User: The target is a DUF4974 domain-containing protein from Paludibacter: MNYRKWTLTFFFITTFTVAQSQNIGKTKLEWNYNGTLDNVLKAIGDDYNIHFVYDSLQLQNINVTYYAFEENTLSRLFDEWKNQWNLFSYVEKDRTVLITNKPLTHNERKERITELTKK

The starting binder is an antibody Fv: VH: QVQLVQSGAEVKKPGSSVKVSCKASGGSSSLRSVYISWVRQAPGQGLEWMGGIRPRYGLINYAQKFQGRVTITADESTSTAYMELSSLRSEDTAVYYCARYNRKTKEQVWGQGTTVTVSS VL: DIQMTQSPSSVSTSVGDRVTITCRASQDVGKHFAWYQQKPGKAPKLLIYDVTKLQSGVPSRFSGSGSGTDFTLTISTLQPEDFATYYCQQAFGAAPTFGGGTKVDIK

Folding the sequences together gives this model.
Amino acid sequence: MNYRKWTLTFFFITTFTVAQSQNIGKTKLEWNYNGTLDNVLKAIGDDYNIHFVYDSLQLQNINVTYYAFEENTLSRLFDEWKNQWNLFSYVEKDRTVLITNKPLTHNERKERITELTKK
Amino acid sequence: QVQLVQSGAEVKKPGSSVKVSCKASGGSSSLRSVYISWVRQAPGQGLEWMGGIRPRYGLINYAQKFQGRVTITADESTSTAYMELSSLRSEDTAVYYCARYNRKTKEQVWGQGTTVTVSS
Amino acid sequence: DIQMTQSPSSVSTSVGDRVTITCRASQDVGKHFAWYQQKPGKAPKLLIYDVTKLQSGVPSRFSGSGSGTDFTLTISTLQPEDFATYYCQQAFGAAPTFGGGTKVDIK
């Protein structure tokens, strides 16, 4: 399995190197994210090469702020989302994370991913 | 080779507002992969970050000192970012810079600066 | 916010000298640390990012070091074009902040 180290350079007057973790849950946020969860997931997905699959209408009214100094991992955020907003995060193949508002079986996850990516 | 051109110098009275523009030209002017920061420098003083925007995702951060007085926006159709500072005071006299990083090209570019003078 | 304390505030020096500028952060900033150069009437220019990495086009006489809260910019052999003001900057906290600057002047 090839793991490519992404050099993620952000301009808030400086740059930094971001390593892409093979274990998505261990991904450590090294940037500040402030906005709706929908927009934040788009940014995190672009930054760490993660394909988040979700119904954007379900996430548009959730506001989050994550600072680099908090040393958040995605696993910790998945737990936060479950505890606070009853959102279920499923790590799937091909660096895909499905987020749902109810628990799903394996077959339901596959169907839901297909449904949401068709748009 | 992207260049950032800022709007011209302004002289303002206390209590008014100023809106500085920052337009990208040359090279790729798209805002899809860019981060834009606003940094000011008072005469004889150091650099002070005011806030920044990630236009594609609508993510905006403001320095706490300027929260409530500063509004940062971007217009993708014109490749232009804006910073508006309200309720101006004499201590807001400074040169205001925009700075842009393109994640795709990895370019870091600064505008020429805009002098704002606040005097009674 | 994270305070950045730069020293010295100025240094008088000669071409060919080694110049060392220090910067202390009020808390651990990890690798989220940079150095900038600014000449009068011009925008700042990024020199070093991630503590030690030279930006493209920056001469190798510039080097950065340090970790945690204490950081150093070194100019190994000062050139005439290096007379400028230098700023440290952290990007770890909720907002990036800069040091007060170090003016490097001809003696």
């Amino acid at each position: 399995m090839n793991y490519r180290k992404w050099t993620l350079t952000f301009f808030f007057i400086t740059t930094f190197t971001v390593a892409q973790s093979q274990n998505i849950g261990k991904t450590k946020l090294e940037w500040n994210y402030n906005g709706t969860l929908d927009n934040v997931l788009k940014a995190i997905g672009d930054d760490y090469n993660i394909h988040f699959v979700y119904d954007s209408l379900q996430l548009q009214n959730i506001n989050v702020t994550y600072y680099a100094f908090e040393e958040n991992t995605l696993s910790r955020l998945f737990d936060e989302w479950k505890n606070q907003w009853n959102l279920f995060s499923y790590v799937e193949k091909d660096r895909t994370v499905l987020i749902t508002n109810k628990p799903l079986t394996h077959n339901e996850r596959k169907e839901r991913i297909t449904e949401l990516t068709k748009k | 080779q992207v260049q950032l051109v800022q709007s011209g110098a302004e002289v303002k009275k206390p209590g008014s507002s100023v809106k500085v523009s920052c337009k990208a030209s040359g090279g790729s002017s798209s805002l899809r992969s860019v981060y834009i920061s606003w940094v000011r420098q008072a005469p004889g003083q150091g650099l002070e970050w005011m806030g920044g925007i990630r236009p594609r995702y609508g993510l905006i951060n403001y320095a706490q000192k300027f929260q409530g007085r500063v509004t940062i926006t971007a217009d993708e159709s014109t490749s232009t970012a804006y910073m508006e500072l309200s309720s101006l005071r004499s201590e807001d006299t400074a040169v205001y810079y925009c700075a842009r990083y393109n994640r795709k090209t990895k370019e870091q570019v600064w505008g020429q600066g805009t002098t704002v003078t606040v005097s009674s | 916010d994270i305070q950045m304390t730069q020293s010295p505030s100025s240094v008088s020096t000669s071409v060919g000298d080694r110049v060392t500028i220090t910067c202390r952060a009020s808390q651990d900033v990890g690798k989220h640390f940079a150095w900038y150069q600014q000449k009068p009437g011009k925008a700042p220019k990024l020199l070093i990012y991630d503590v030690t990495k030279l930006q493209s086009g920056v001469p190798s006489r510039f080097s950065g070091s340090g970790s945690g809260t204490d950081f150093t910019l070194t100019i190994s052999t000062l050139q005439p074009e290096d007379f400028a003001t230098y700023y440290c900057q952290q990007a770890f906290g909720a907002a990036p902040t800069f040091g007060g600057g170090t003016k490097v002047d001809i003696k």

Where do they meet?

Reply: I mark heavy- and light-chain residues H: and L:, numbered sequentially along each chain, and leave target residues unprefixed. All structures and binding effects here are predicted, not measured.

CDR-H2 lies against a target helix, with H:Y57 bonding to N39 and D46 and packing on K42 and A43. H:R54 forms a salt bridge with D47, and H:R103 with D46 and D47. The light chain meets E30, N32, Y67 and F69, while H:Y35 rests on F10 and F11. This design is our first baseline.

User: What does H:S37L/H:Y57R/H:Y101V do?

Reply: It is expected to hurt badly, and no reliable pose emerges. H:S37 and H:Y101 only graze F11 in the baseline, whereas H:Y57 both packs and hydrogen-bonds along the helix. Losing that ring is a plausible cause, though the mutations are not separated.

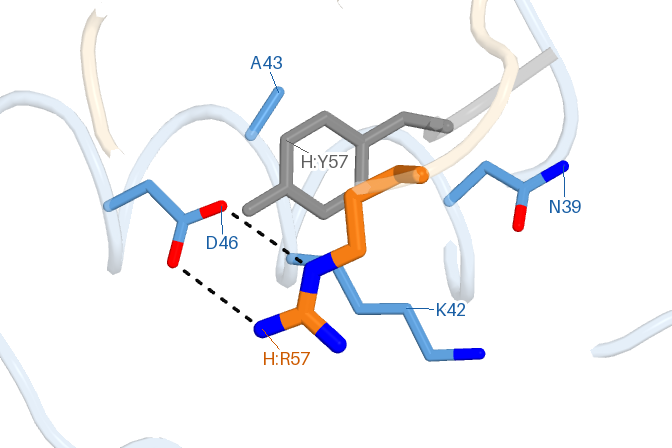
H:Y57R is shown with target N39, K42, A43 and D46, with the old side chain gray, the new one orange and target residues blue. Each close-up shows one of several predicted models, with close polar atoms joined by dashes; some don't hold up in repeat predictions, and the text doesn't count them.

User: And L:H32K?

Reply: No real change is expected, so the baseline stays. The CDR-L1 histidine just brushes E30, while lysine hydrogen-bonds to its backbone in a shifted pose. An extra bond need not bring a gain, perhaps because it displaces bonds to water.

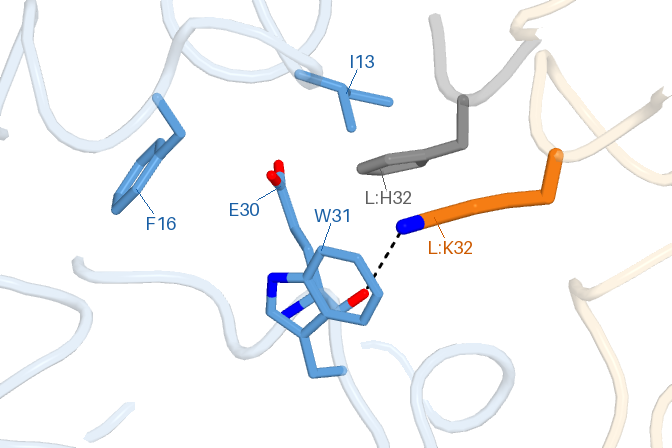
L:H32K is shown with target I13, F16, E30 and W31.

User: What about L:A94R?

Reply: This is expected to help, and it becomes the baseline. In CDR-L3, alanine packs on Y67 and bonds through its backbone to N32. Arginine gives up that bond but reaches both Y67 and F69. Its long chain and flat, charged tip may suit those rings, apparently outweighing a shift that also breaks the H:Y57 bond to D46.

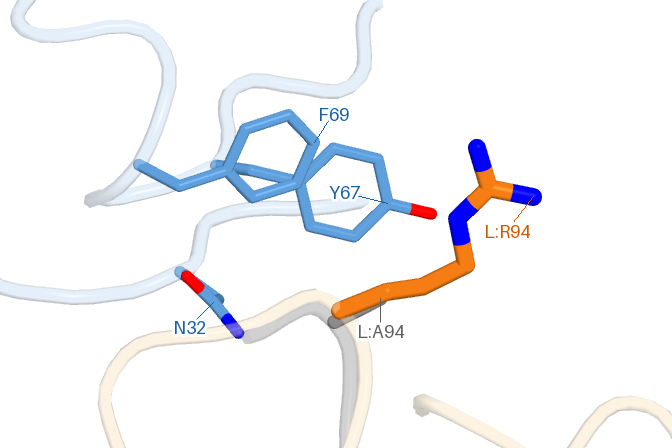
L:A94R is shown with target N32, Y67 and F69.

User: How does H:K106F/L:H32K fare?

Reply: The pair is expected to help and is carried forward. In CDR-H3, phenylalanine packs on T7 where lysine had no stable contact. L:K32 packs on F16, in place of histidine on E30, and the shifted pose restores the H:Y57 bond to D46. L:H32K alone was neutral, which hints at H:K106F, but that was on a different baseline.

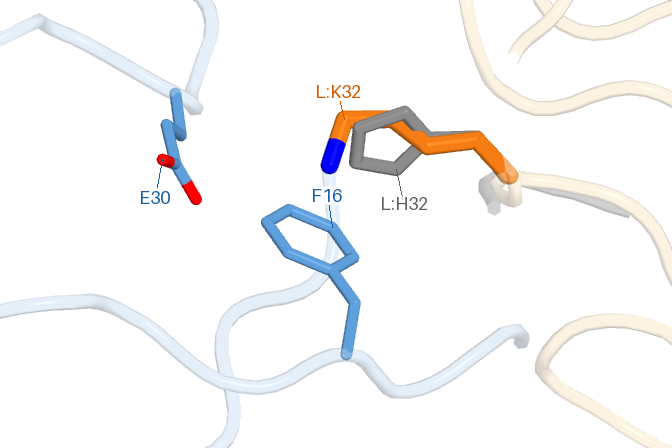
L:H32K is shown with target F16 and E30, the old binder overlaid on the new pose.

User: What happens with L:K32W/L:F92M/L:R94M?

Reply: Expect it to hurt a great deal. Position L:32 moves from F16 to A68, L:M92 keeps F69, and L:M94 retains Y67 but leaves F69 for W6 and N34. As the pose shifts, H:I60 loses its backbone bond to N34 and H:R103 its salt bridge with D46. The new hydrophobic packing seems not to repay those losses.

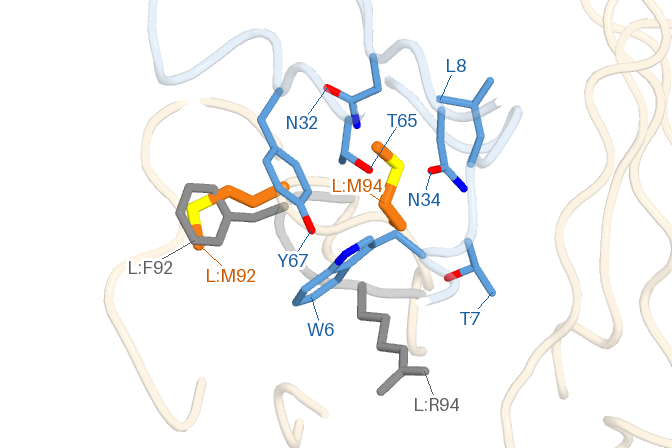
L:R94M and L:F92M are shown with target residues including N32, N34 and Y67, the old binder overlaid on the new pose.

User: And H:G52S/H:L59V/L:Y49F?

Reply: This mutant is expected to hurt severely. H:S52 gains a contact with F12, framework L:F49 settles on T9, and the shorter H:V59 packs on Y33 where leucine touched N39. The bonds from H:Y57 to D46 and H:N61 to N34 disappear, suggesting that CDR-H2 sits less well.

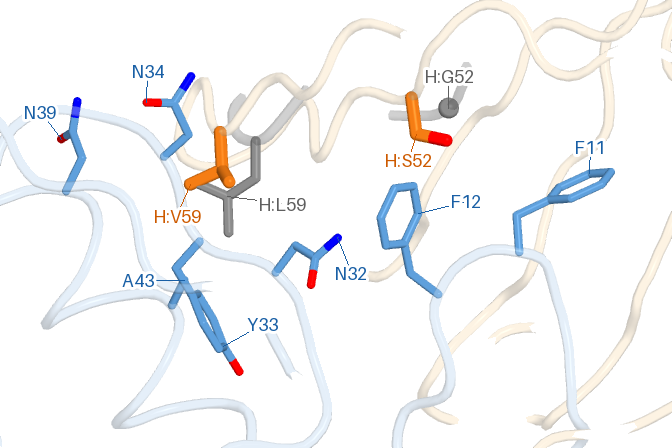
H:L59V and H:G52S are shown with target residues including F12, Y33 and N39.

User: What about H:A99V/H:R103T/L:P96G?

Reply: It is expected to hurt, and the binder adopts a different pose. H:T103 merely grazes W31, where arginine paired with D46 and D47. H:V99 loses a faint contact with I13, and L:G96 loses proline's packing on F12. Little replaces these contacts, and glycine may also loosen CDR-L3.

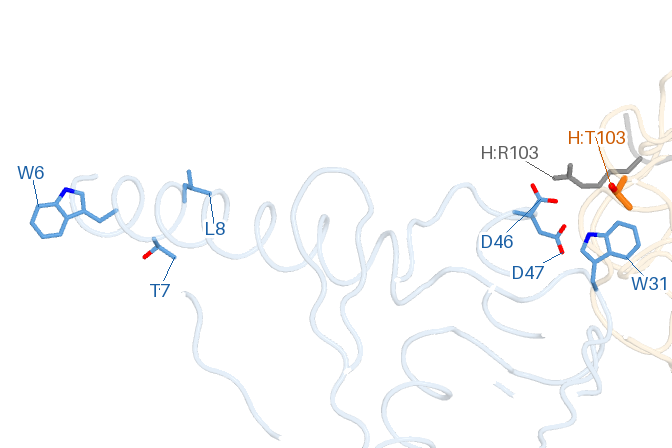
H:R103T is shown with target residues including W31, D46 and D47.

User: How about H:L59N/H:Q108W/L:A91Q?

Reply: Together they are expected to hurt greatly, leaving no trustworthy pose. In the baseline, H:L59 packs on N39, H:Q108 bonds to the I13 backbone and L:A91 packs on F12. Two nonpolar residues turn polar and a hydrogen-bonding one turns bulky, so any of them could be responsible.

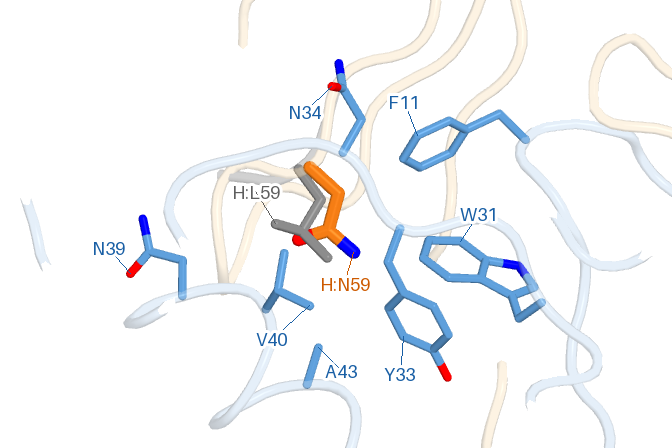
H:L59N is shown with target residues including Y33, N39 and V40, the mutant overlaid on the baseline pose.

User: What does H:Y35I/H:R103I/L:P96Y give?

Reply: A new baseline, since it is expected to help. H:I35 keeps the tyrosine's contact with W31 while dropping T9 and F11. H:I103 trades its salt bridges for packing on W31 and D47, and L:Y96 leaves F12 to brush W31 and N32. In the shifted pose, H:R32 packs on D46 and H:S33 bonds to D47.

The isoleucines plausibly form a hydrophobic cover for W31, though no single mutation can take the credit. The H:R103 salt bridges are evidently dispensable in this combination.

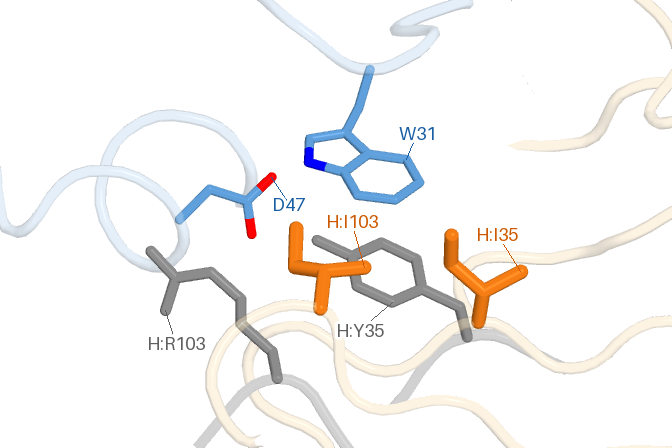
H:R103I and H:Y35I are shown with target W31 and D47, the old binder overlaid on the new pose.

User: And H:S33R/H:I35Y?

Reply: These CDR-H1 mutations are expected to hurt considerably. Arginine exchanges serine's bond to D47 for a salt bridge and a hydrogen bond with D46, but H:R56 loses its own bridge to D46. The restored tyrosine no longer holds W31. The mutant may simply swap one charge pair for another while sacrificing packing.

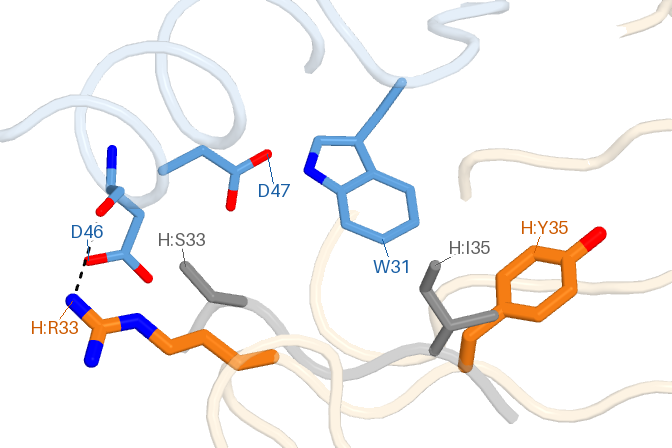
H:S33R and H:I35Y are shown with target W31, D46 and D47.

User: What about H:Y57R/L:R94K?

Reply: The pair is expected to hurt heavily, and its pose is too uncertain to read. It replaces both the tyrosine lying along the helix and the arginine on Y67. H:Y57R again accompanies an unreliable pose, suggesting that positive charge near D46 cannot stand in for the ring, although L:R94K may contribute.

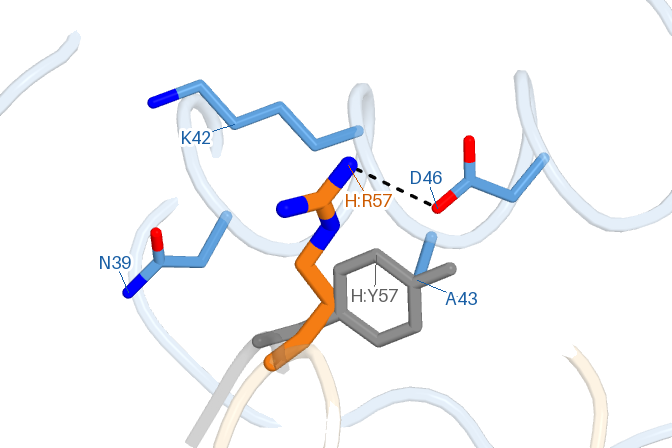
H:Y57R is shown with target N39, K42, A43 and D46.

User: How does H:R32S/L:R94E do?

Reply: It too is expected to hurt badly. H:S32 still packs on D46, and L:E94 keeps Y67 and even hydrogen-bonds to it, while H:R56 loses its bridge to D46. These contacts hardly explain so large a drop. Removing two positive charges and adding a negative one may be unfavorable against this acidic site.

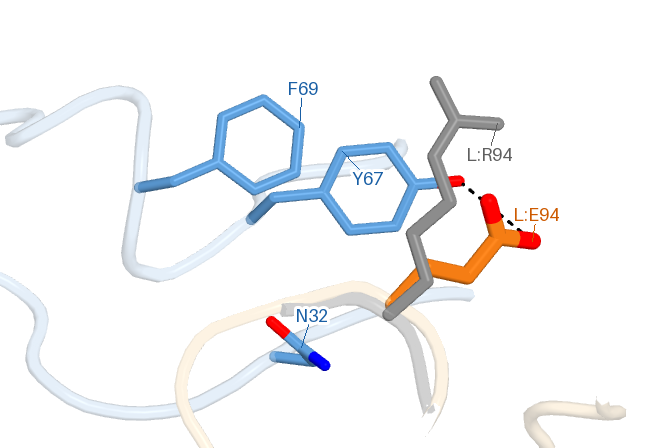
L:R94E is shown with target N32, Y67 and F69.

User: And H:L59V/L:F92Y/L:G93S?

Reply: A large setback: it is expected to hurt, with no dependable pose. The baseline has H:L59 against Y33, N39 and V40, L:F92 on A68 and F69, and the L:G93 backbone bonded to N32. Valine might underfill its space, or serine might restrict a backbone shape that glycine allows.

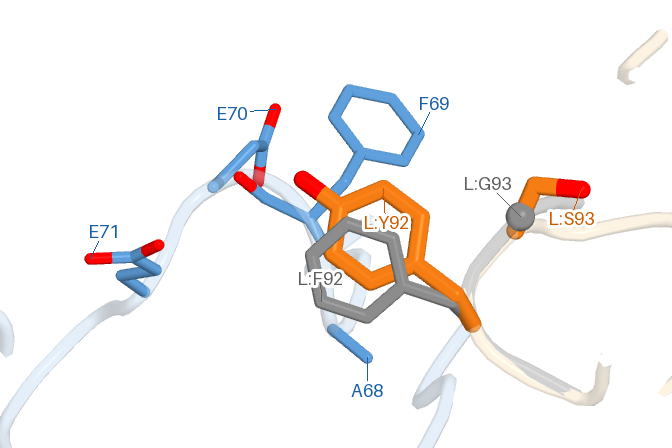
L:F92Y and L:G93S are shown with target A68, F69, E70 and E71, the mutant overlaid on the baseline pose.

User: What happens with H:S33Q/H:I103F/L:F92Y?

Reply: The combination is expected to hurt sharply. L:Y92 keeps A68 and F69 and adds a bond to the F69 backbone. However, H:Q33 loses the bond to D47, and H:F103 only skims W31 and D47, where isoleucine packed. H:R32 and H:K104 also come off D46 and D47, so the larger heavy-chain residues may fit poorly together.

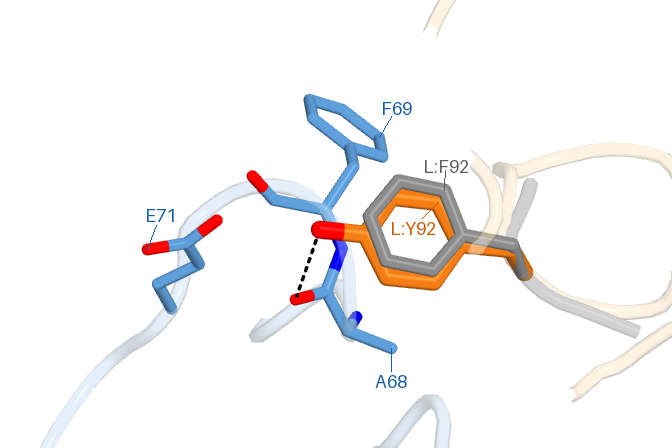
L:F92Y is shown with target A68, F69 and E71.

User: What about H:L59R/H:I60H/L:F92L?

Reply: This is expected to hurt a lot, and no credible pose is found. It puts a charge where leucine packs on Y33, N39 and V40, alters the residue whose backbone bonds to N34, and removes the ring on A68 and F69. Burying arginine could be costly, but its effect is not isolated.

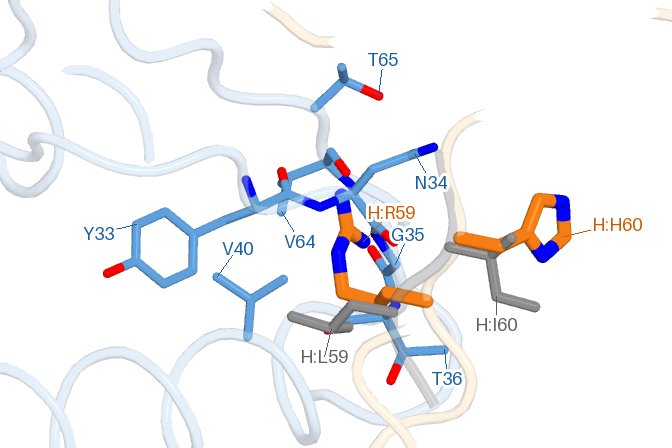
H:L59R and H:I60H are shown with target residues including Y33, N34 and V40, the mutant overlaid on the baseline pose.

User: And H:S33Y/H:V34I/L:F92M?

Reply: These are expected to help, and they enter the baseline. L:M92 preserves the packing on A68 and F69 and adds a backbone-to-backbone bond with F69. H:Y33 gives up the bond to D47 and only grazes the aspartates, while position H:34 has no stable target contact either way. H:K104 gains a bond to the D47 backbone, and L:K32 trades its E30 salt bridge for a bond to that residue's backbone.

Flexible methionine may let CDR-L3 settle closer. Yet L:F92M also appeared in a much poorer mutant, so its value remains uncertain.

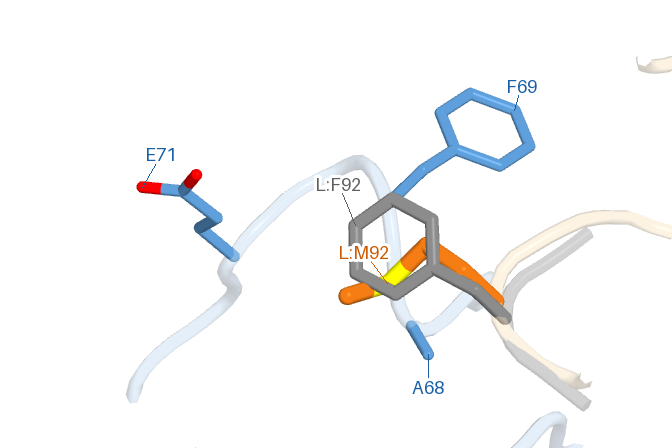
L:F92M is shown with target A68, F69 and E71.

User: How does L:K32L/L:K53Y/L:Y96V fare?

Reply: It is expected to hurt substantially. Leucine loses lysine's packing and hydrogen bond at E30 and merely brushes A68. L:V96 loses light contacts with W31 and N32, and position L:53 stays unengaged. The pose shifts and H:L59 leaves Y33. Losing the hold on E30 is one plausible cause.

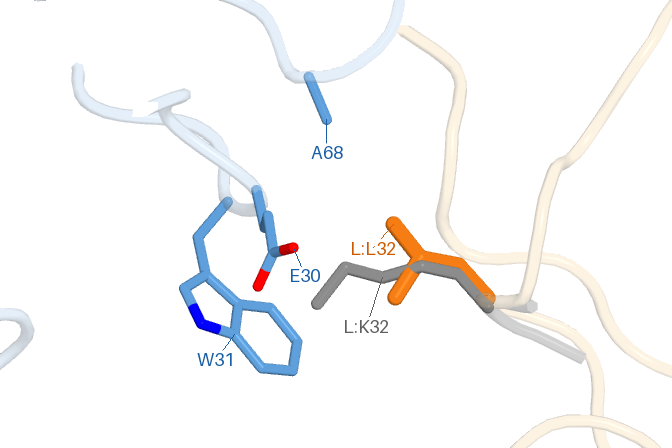
L:K32L is shown with target E30, W31 and A68, the old binder overlaid on the new pose.

User: Which design is best overall?

Reply: The current baseline, which has a confident modelled interface and is predicted to bind far better than the start. It carries H:S33Y/H:V34I/H:Y35I/H:R103I/H:K106F and L:H32K/L:F92M/L:A94R/L:P96Y.

Its sequence is: VH: QVQLVQSGAEVKKPGSSVKVSCKASGGSSSLRYIIISWVRQAPGQGLEWMGGIRPRYGLINYAQKFQGRVTITADESTSTAYMELSSLRSEDTAVYYCARYNIKTFEQVWGQGTTVTVSS VL: DIQMTQSPSSVSTSVGDRVTITCRASQDVGKKFAWYQQKPGKAPKLLIYDVTKLQSGVPSRFSGSGSGTDFTLTISTLQPEDFATYYCQQAMGRAYTFGGGTKVDIK

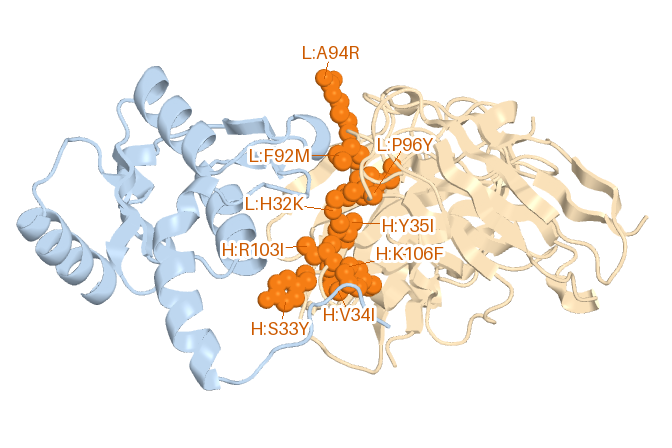
The whole final complex is shown with the target pale blue, the binder pale orange and side chains that differ from the start as orange spheres.

User: What does this target want from a binder?

Reply: Along the helix, the predictions favor tyrosine at H:57, leucine at H:59 against N39 and neighboring Y33, and H:R32, H:R54 and H:K104 beside D46 and D47. Around W31, they favor branched hydrophobic side chains at H:35 and H:103, alongside H:Y101.

In the light chain, they favor lysine at L:32 for E30, methionine or phenylalanine at L:92 for A68 and F69, and arginine at L:94 on Y67. Backbone bonds from H:I60 to N34 and L:G93 to N32 complete the interface. Only L:A94R shows a predicted gain by itself; the other preferences are inferred from combinations and modelled contacts.

The predictions argue against arginine at H:57, shorter or polar residues at H:59, aromatic replacements for the isoleucines on W31, and stripping positive charge from H:32, L:32 and L:94. Above all, they discourage gaining one hydrogen bond or salt bridge at the expense of the packing around it.